Scientist: The target is a STAS domain-containing protein from an unclassified Micromonospora.

Target sequence: MEERSDRIDVQVSVGDQAVQVRVAGEVDIATVAVFRSALWSAPARPVVQLELSGLRLLSAAGVRALLAAHLRVRGRGGELVVVDPTPVVARVLRATGLHRVMPILEPARVVEAARRAAPADLAVPVRRPPAAPGDLVLAA

Starting nanobody, numbered sequentially: QVQLVESGGGLVQAEGSLRLSCLVSGDVSNTYFMGWYRQAPGKQREFVARIFGTGRIKYADSVRGRFTISKDNSKKTLYLQMGSLQPEDTAVYYCRLESLRSYWGQGTQVTVSS

Co-folded model of the target and the binder:
């Protein structure tokens, strides 16, 4: 019997240049098949945006699946980008070296930091696309 | 809030060269890639070249070996060096920036005479 809904949730949103795969809950040996299937079945786009703000656990099996997904996306000429990992998952990505293999972006933290740093006379509630860390993306 | 302004287009003879520039202004945080697209008369806009934030580059097959994409972060400018130009390269060339939103420039005309 497959159990997938209570421990892992995956939502896929498809754009013309990017596909977002949002994963929440836990990725471990019991759930990694759902995680892998979502990454493999997502429509091909130049960018695969793996949104992990709701992910509480990424096991060794999850790390291997993520690396395999990265290599698959890169092999077709795209980029897999990890977005907003939780502190626990970010530590796993650093400890395993994946942070050196794939981009990790934190647009929610950058937008919040910019909002707090803005002068008082610039506090206009105009919504903009979430900002990437400065020129780092362009510096490549 | 992001603006892209292309320049460098013009008329050139076949086998000639041009360099296109795209000046980027505004908030460019969380950029996934920048790239060039083109649209010939009566045709759909097509991909030409893309540079990801990691520095990896992808070219359309029709331009590989002839075109070179690059960027200068200090000048906030994306470049497309076009060599060995052919009449089939005649098009309006557009700069694109992809983040959570897509941004396009106004385009610059490139005309290659035979």

No binder here has been made or tested; all structures and outcomes are predictions.

The first trial is F33->M in the binder's CDR1, where the ring rests on target Q17 and V47. Is the variant a weaker or stronger partner?

Colleague: Much weaker, by prediction. Methionine keeps Q17 but loses V47 as the pose shifts. In this setting, a flexible chain seems a poor substitute for the ring.

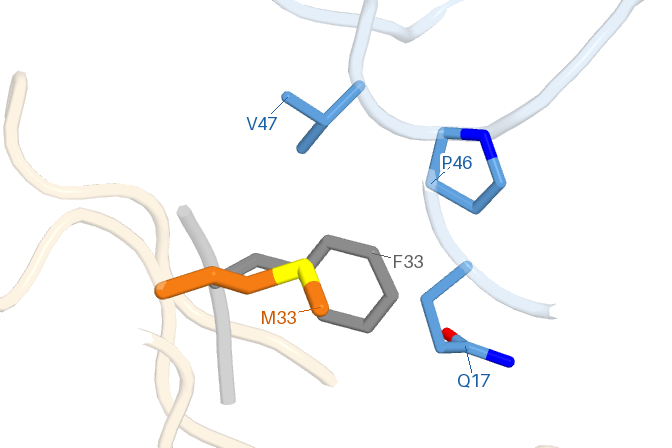
F33->M near target Q17, P46 and V47, with the old side chain gray, the new one orange and target residues blue. Dashes in these pictures mark polar contacts in a single prediction; the text counts only contacts that most of the models share.

Scientist: Take N30->L/T31->I/F33->Y/R101->G. Besides the F33 contacts, N30 touches target P107 and R101, in CDR3, touches target P129; T31 has no steady partner. Does binding rise?

Colleague: No, predicted binding falls sharply. No reliable pose emerges, so the loss cannot be traced to any one mutation.

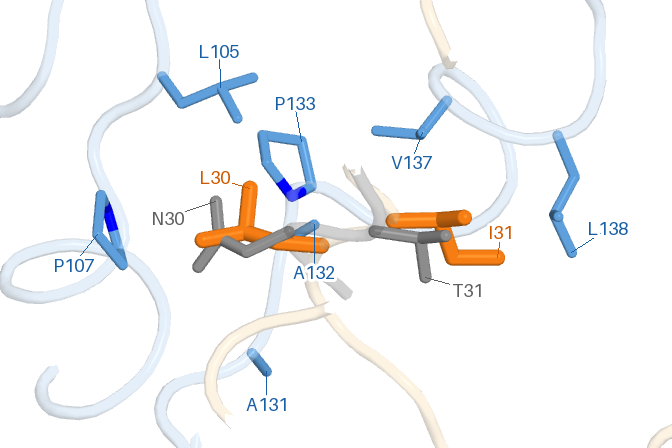
N30->L/T31->I, laid onto the parent's pose, near target L105 and P107.

Scientist: Binder Y32, in CDR1, lies against target V47, Q49 and L105. Can Y32->F out-bind the parent?

Colleague: Yes, it is predicted to, and it becomes the parent. Phenylalanine keeps those contacts and adds target V81. This strand surface is largely nonpolar, so it probably suits a ring with no hydroxyl to bury.

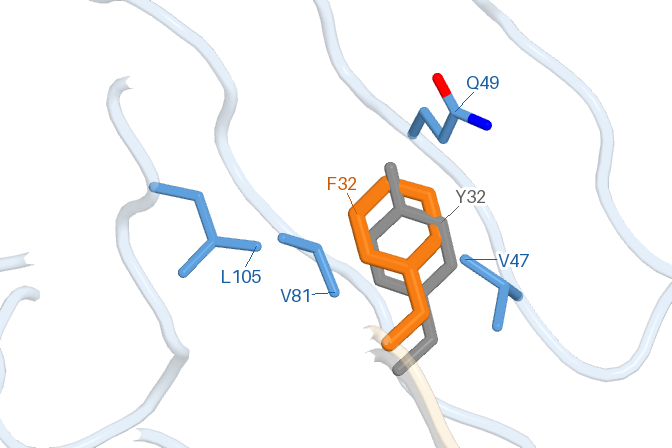
Y32->F with target V47, Q49, V81 and L105.

Scientist: Is F33->Y alone, changing the ring on target Q17 and V47, an improvement or a regression?

Colleague: A large predicted regression. Tyrosine hydrogen-bonds to Q17 and touches target P46 and V47, but binder R50 loses its own bond to Q17, and binder N30 and L100 leave target P107. Accommodating the hydroxyl may cost more than its bond returns.

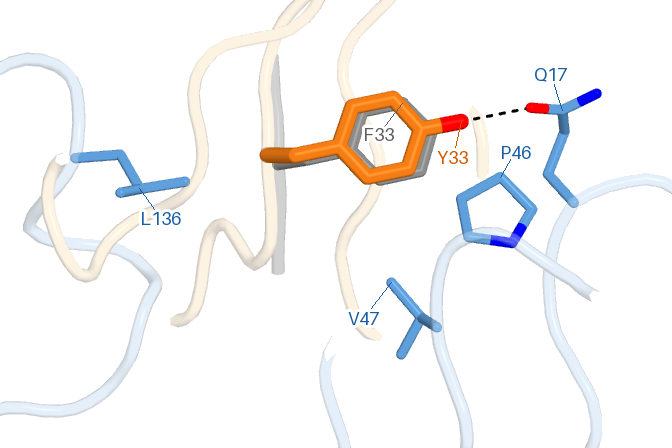
F33->Y with target Q17, P46 and V47.

Scientist: That R50, in CDR2, hydrogen-bonds to target Q17 and leans on P46. Does R50->L damage binding?

Colleague: It does; modelled binding suffers badly. Leucine keeps P46, but its side chain cannot hydrogen-bond, and losing Q17 is the likely cost.

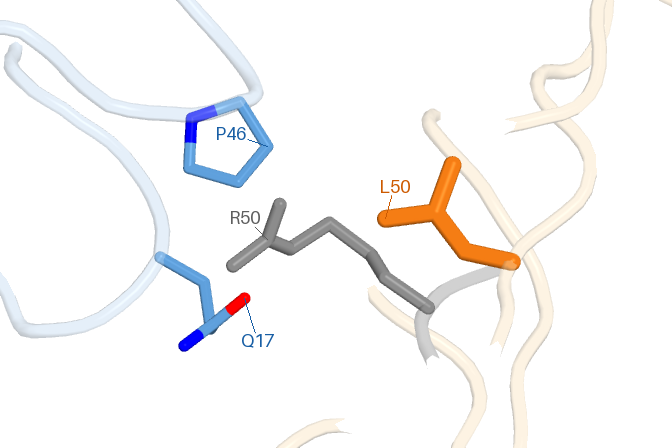
R50->L with target Q17 and P46.

Scientist: Binder L100, in CDR3, sits against target P107. Is L100->S expected to increase affinity?

Colleague: No, a large decrease is expected. Serine finds no steady partner, probably being too short and polar to replace leucine's hydrophobic contact.

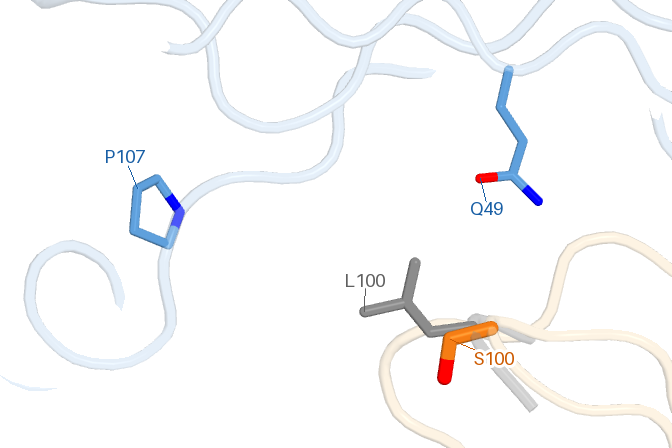
L100->S with target Q49 and P107.

Scientist: Binder K58, in CDR2, only grazes target G77. Does K58->N make a weaker or stronger partner?

Colleague: Stronger, the prediction says, so N58 joins the parent. The pose shifts, but asparagine also just grazes G77, and the contacts don't explain the gain.

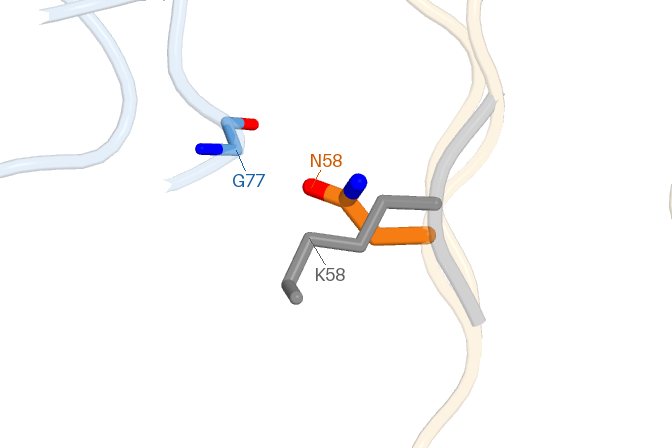
K58->N beside target G77.

Scientist: In this parent, F33 still covers target Q17 and V47. Does binding rise after F33->M here?

Colleague: No, the computed binding falls steeply. The binder adopts a different pose, with methionine touching only V47. Again, it apparently cannot do both of the ring's jobs.

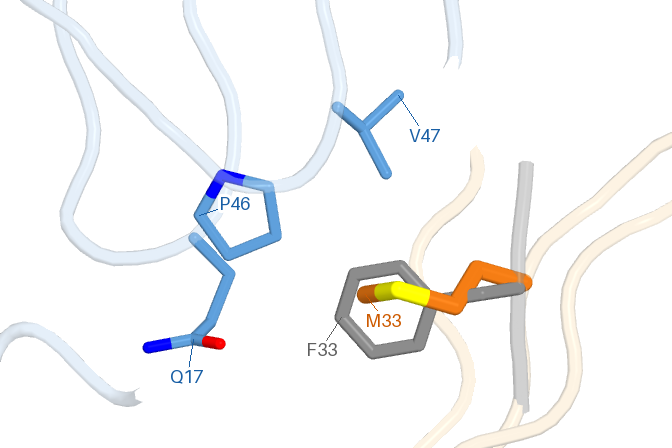
F33->M, with the parent laid onto the new pose, near target Q17, P46 and V47.

Scientist: N30->G removes the CDR1 side chain that touches target P107. Can it out-bind the parent?

Colleague: No, the prediction is a tie, and the parent stays. Glycine brushes target L105, binder L100 moves from P107 to L105, and framework Y37 settles against target Q17. These gains may offset the losses.

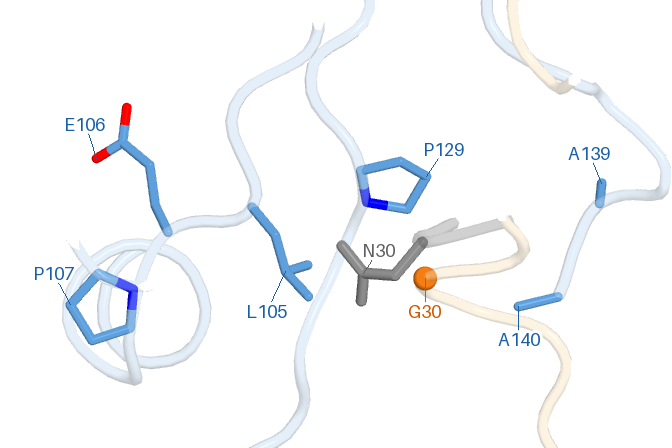
N30->G near target L105 and P107.

Scientist: Next door, binder S29 scarcely reaches target A139. Is S29->Q an improvement or a regression?

Colleague: Neither; it is modelled on par and isn't kept. Glutamine has no steady partner, which suggests a peripheral position.

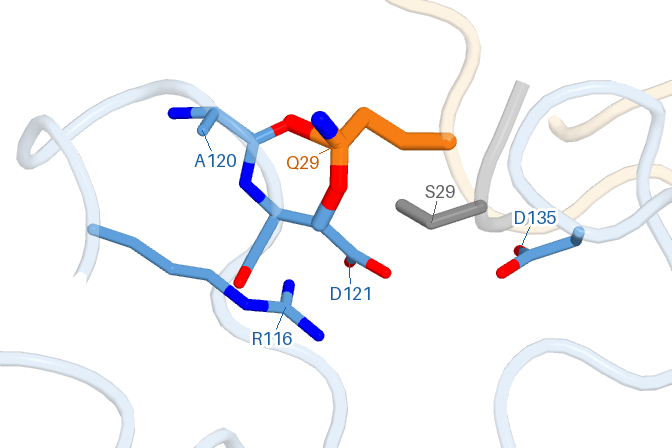
S29->Q, with the parent laid onto the new pose, and target R116, A120, D121 and D135.

Scientist: Binder F52, in CDR2, lies across target P46, G78 and E79. Does F52->V damage binding?

Colleague: It does, severely, in the prediction, and no dependable pose remains. Glycine leaves backbone exposed for a flat ring to cover, and valine is probably too small to span that patch.

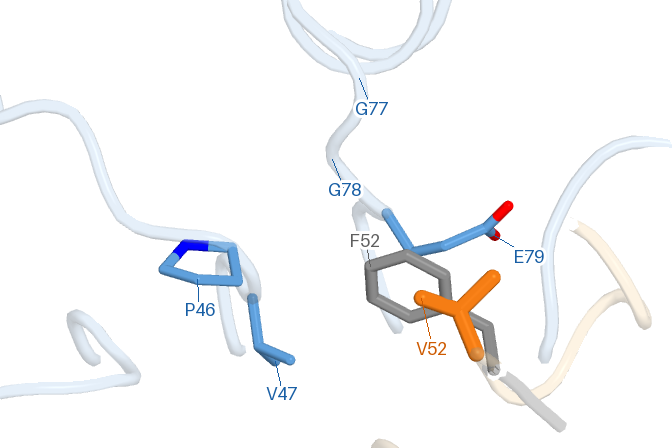
F52->V, laid onto the parent's pose, with target P46, V47, G77, G78 and E79.

Scientist: Consider N30->M/T31->S/G53->L/N58->Q. N30 touches target P107, while T31 skims target A140, G53 skims V137 and L138, and N58 skims G77. Is affinity expected to increase?

Colleague: No, a decrease is expected. Yet M30 meets target L105 and P107, L53 meets P103 and L105, and Q58 hydrogen-bonds to the G77 backbone. Binder R56 trades a backbone bond at target R74 for one at G77. The added contacts don't explain the decline, and no mutation is isolated.

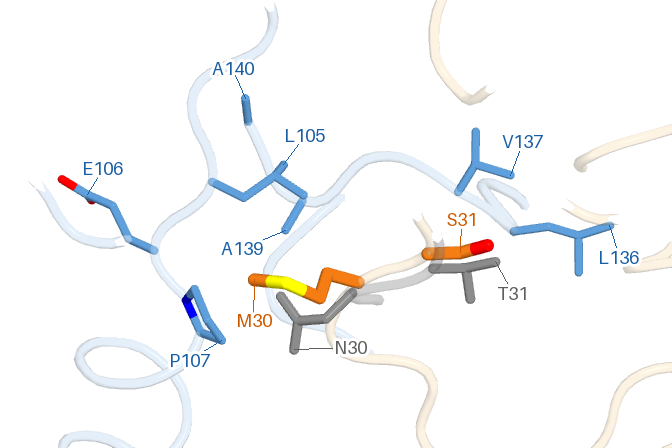
N30->M/T31->S near target L105, P107, L136 and A140.

Scientist: How about N30->G/F32->Y/G53->T/E98->D? N30 and G53 sit as before, F32 covers target V47, Q49, V81 and L105, and E98, in CDR3, touches target Q17. Weaker or stronger?

Colleague: Far weaker, as computed. Y32 keeps the ring's contacts and hydrogen-bonds to Q49, and T53 makes a backbone bond with target R128, but the shorter D98 hardly reaches Q17. N30->G was neutral alone and position 32 earlier favored phenylalanine, so the hydroxyl is one suspect, though unproven.

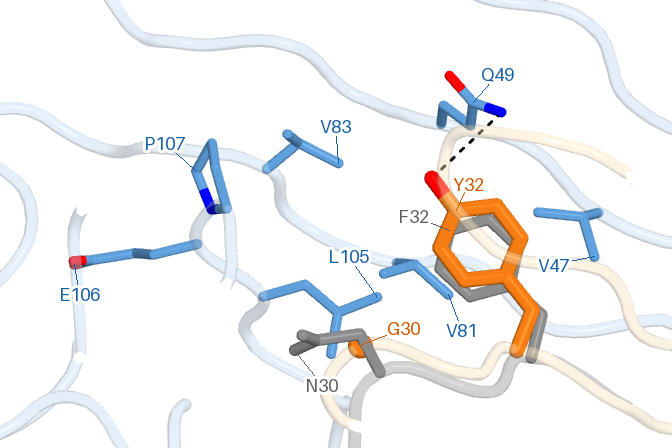
F32->Y/N30->G with target V47, Q49, V81 and L105.

Scientist: Binder T54, in CDR2, hydrogen-bonds to target E79 and presses on E79 and P103. Does binding rise after T54->N?

Colleague: No, predicted binding stays flat, and T54 stays too. Asparagine keeps the bond but loses the packing, while other contacts reshuffle. A small hydrogen-bond donor may be enough here.

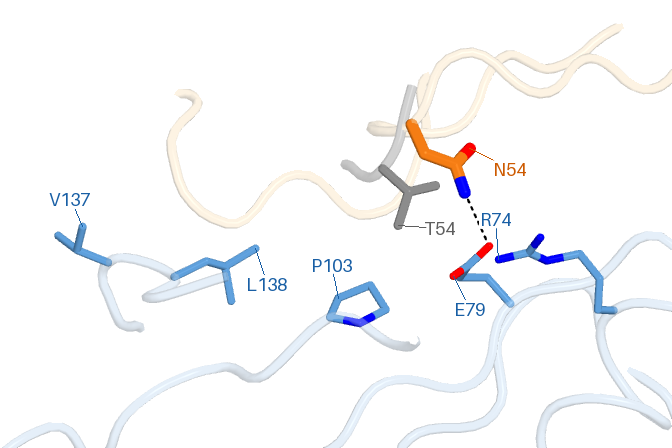
T54->N with target R74, E79 and P103.

Scientist: Now S29->E/N30->G/F33->M/R96->F. S29 grazes target A139, N30 touches P107, and F33 covers Q17 and V47. R96, in CDR3, touches target Q17 and forms a salt bridge with D16. Can this variant out-bind the parent?

Colleague: Yes, by prediction it can, and all four mutations carry forward. E29 and G30 brush target L105, M33 lies on P46 and V47, and F96 rests on Q17. Binder F52 gains target V47 and G77, although the salt bridge and the bond from binder R50 to Q17 are gone. Perhaps F96 supplies the ring that Q17 loses, making methionine acceptable, but no single mutation can take the credit.

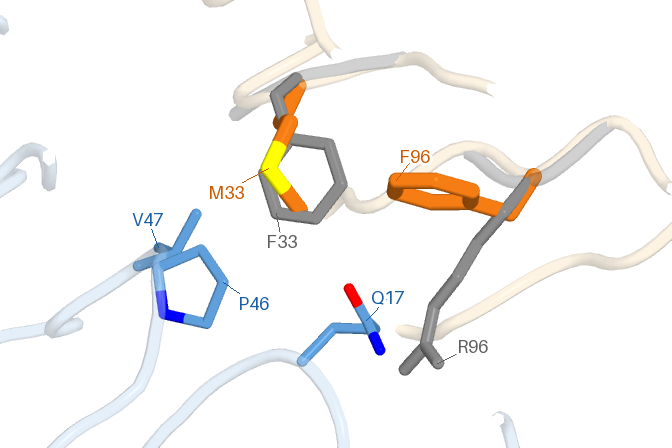
F33->M/R96->F, with the parent laid onto the new pose, near target Q17, P46 and V47.

Scientist: Then E29->F/F32->Y/F96->R/L100->P. E29 brushes target L105, F32 covers its usual patch, F96 rests on target Q17, and L100 now contacts target V83 and L105. Improvement or regression?

Colleague: A large modelled regression, in a different pose. R96 regains the salt bridge to target D16, but Y32 retains only L105, P100 merely skims target Q20 and Q49, and F29 has no steady partner. Lost hydrophobic packing is a plausible cause, though the mutations cannot be separated.

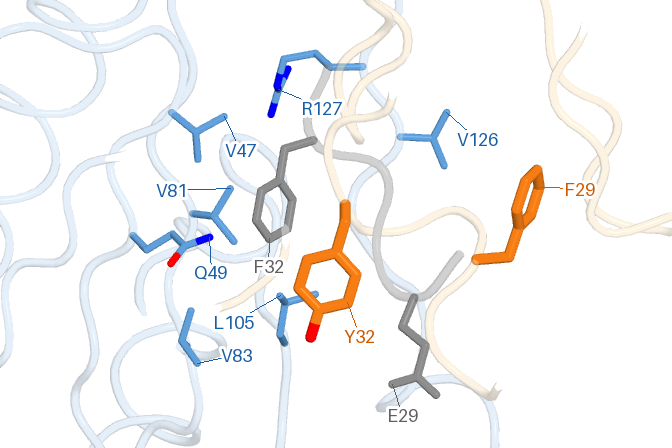
F32->Y/E29->F with target V47, Q49, V81, V83 and L105.

Scientist: Which design comes out best overall?

Colleague: The one carrying S29->E/N30->G/Y32->F/F33->M/K58->N/R96->F. It is predicted to bind far better than the start, with a confidently modelled interface.

Its sequence is: QVQLVESGGGLVQAEGSLRLSCLVSGDVEGTFMMGWYRQAPGKQREFVARIFGTGRINYADSVRGRFTISKDNSKKTLYLQMGSLQPEDTAVYYCFLESLRSYWGQGTQVTVSS

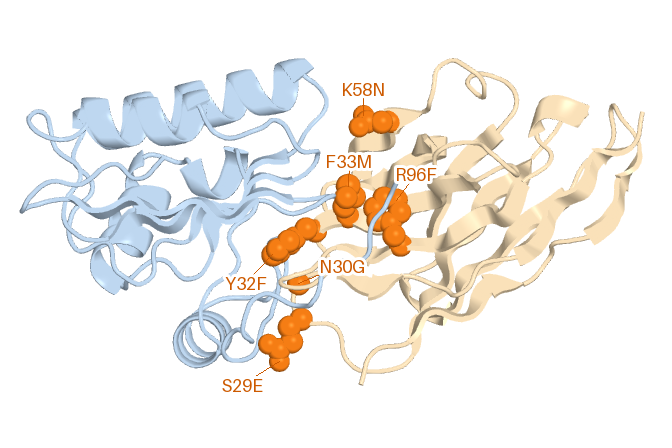
The whole final complex, with the target pale blue, the binder pale orange and the side chains that differ from the start as orange spheres.

Scientist: What does this target want from a binder?

Colleague: The predictions favor hydrophobic cover for its strands and neighboring loops: phenylalanine at binder 32 over target V47, Q49, V81 and L105, leucine at 100 on V83 and L105, and an aromatic ring at 52 across P46, G78 and E79. Position 33 favors phenylalanine, with methionine succeeding only in the combination that includes F96.

Polar contacts surround that core. Binder Y37 hydrogen-bonds to target Q17, and binder E98 and the S99 backbone to target Q49. Target E79 takes a small donor at binder 54 and a salt bridge from binder R56. Arginine is favored over leucine at 50, though its bond to Q17 is absent in the best design, and asparagine over lysine at 58, for unclear reasons. Positions 29 and 30 look tolerant.

The predictions argue against tyrosine at 32 or 33, against shrinking F52 or L100, and against assuming that an extra hydrogen bond or salt bridge means tighter binding.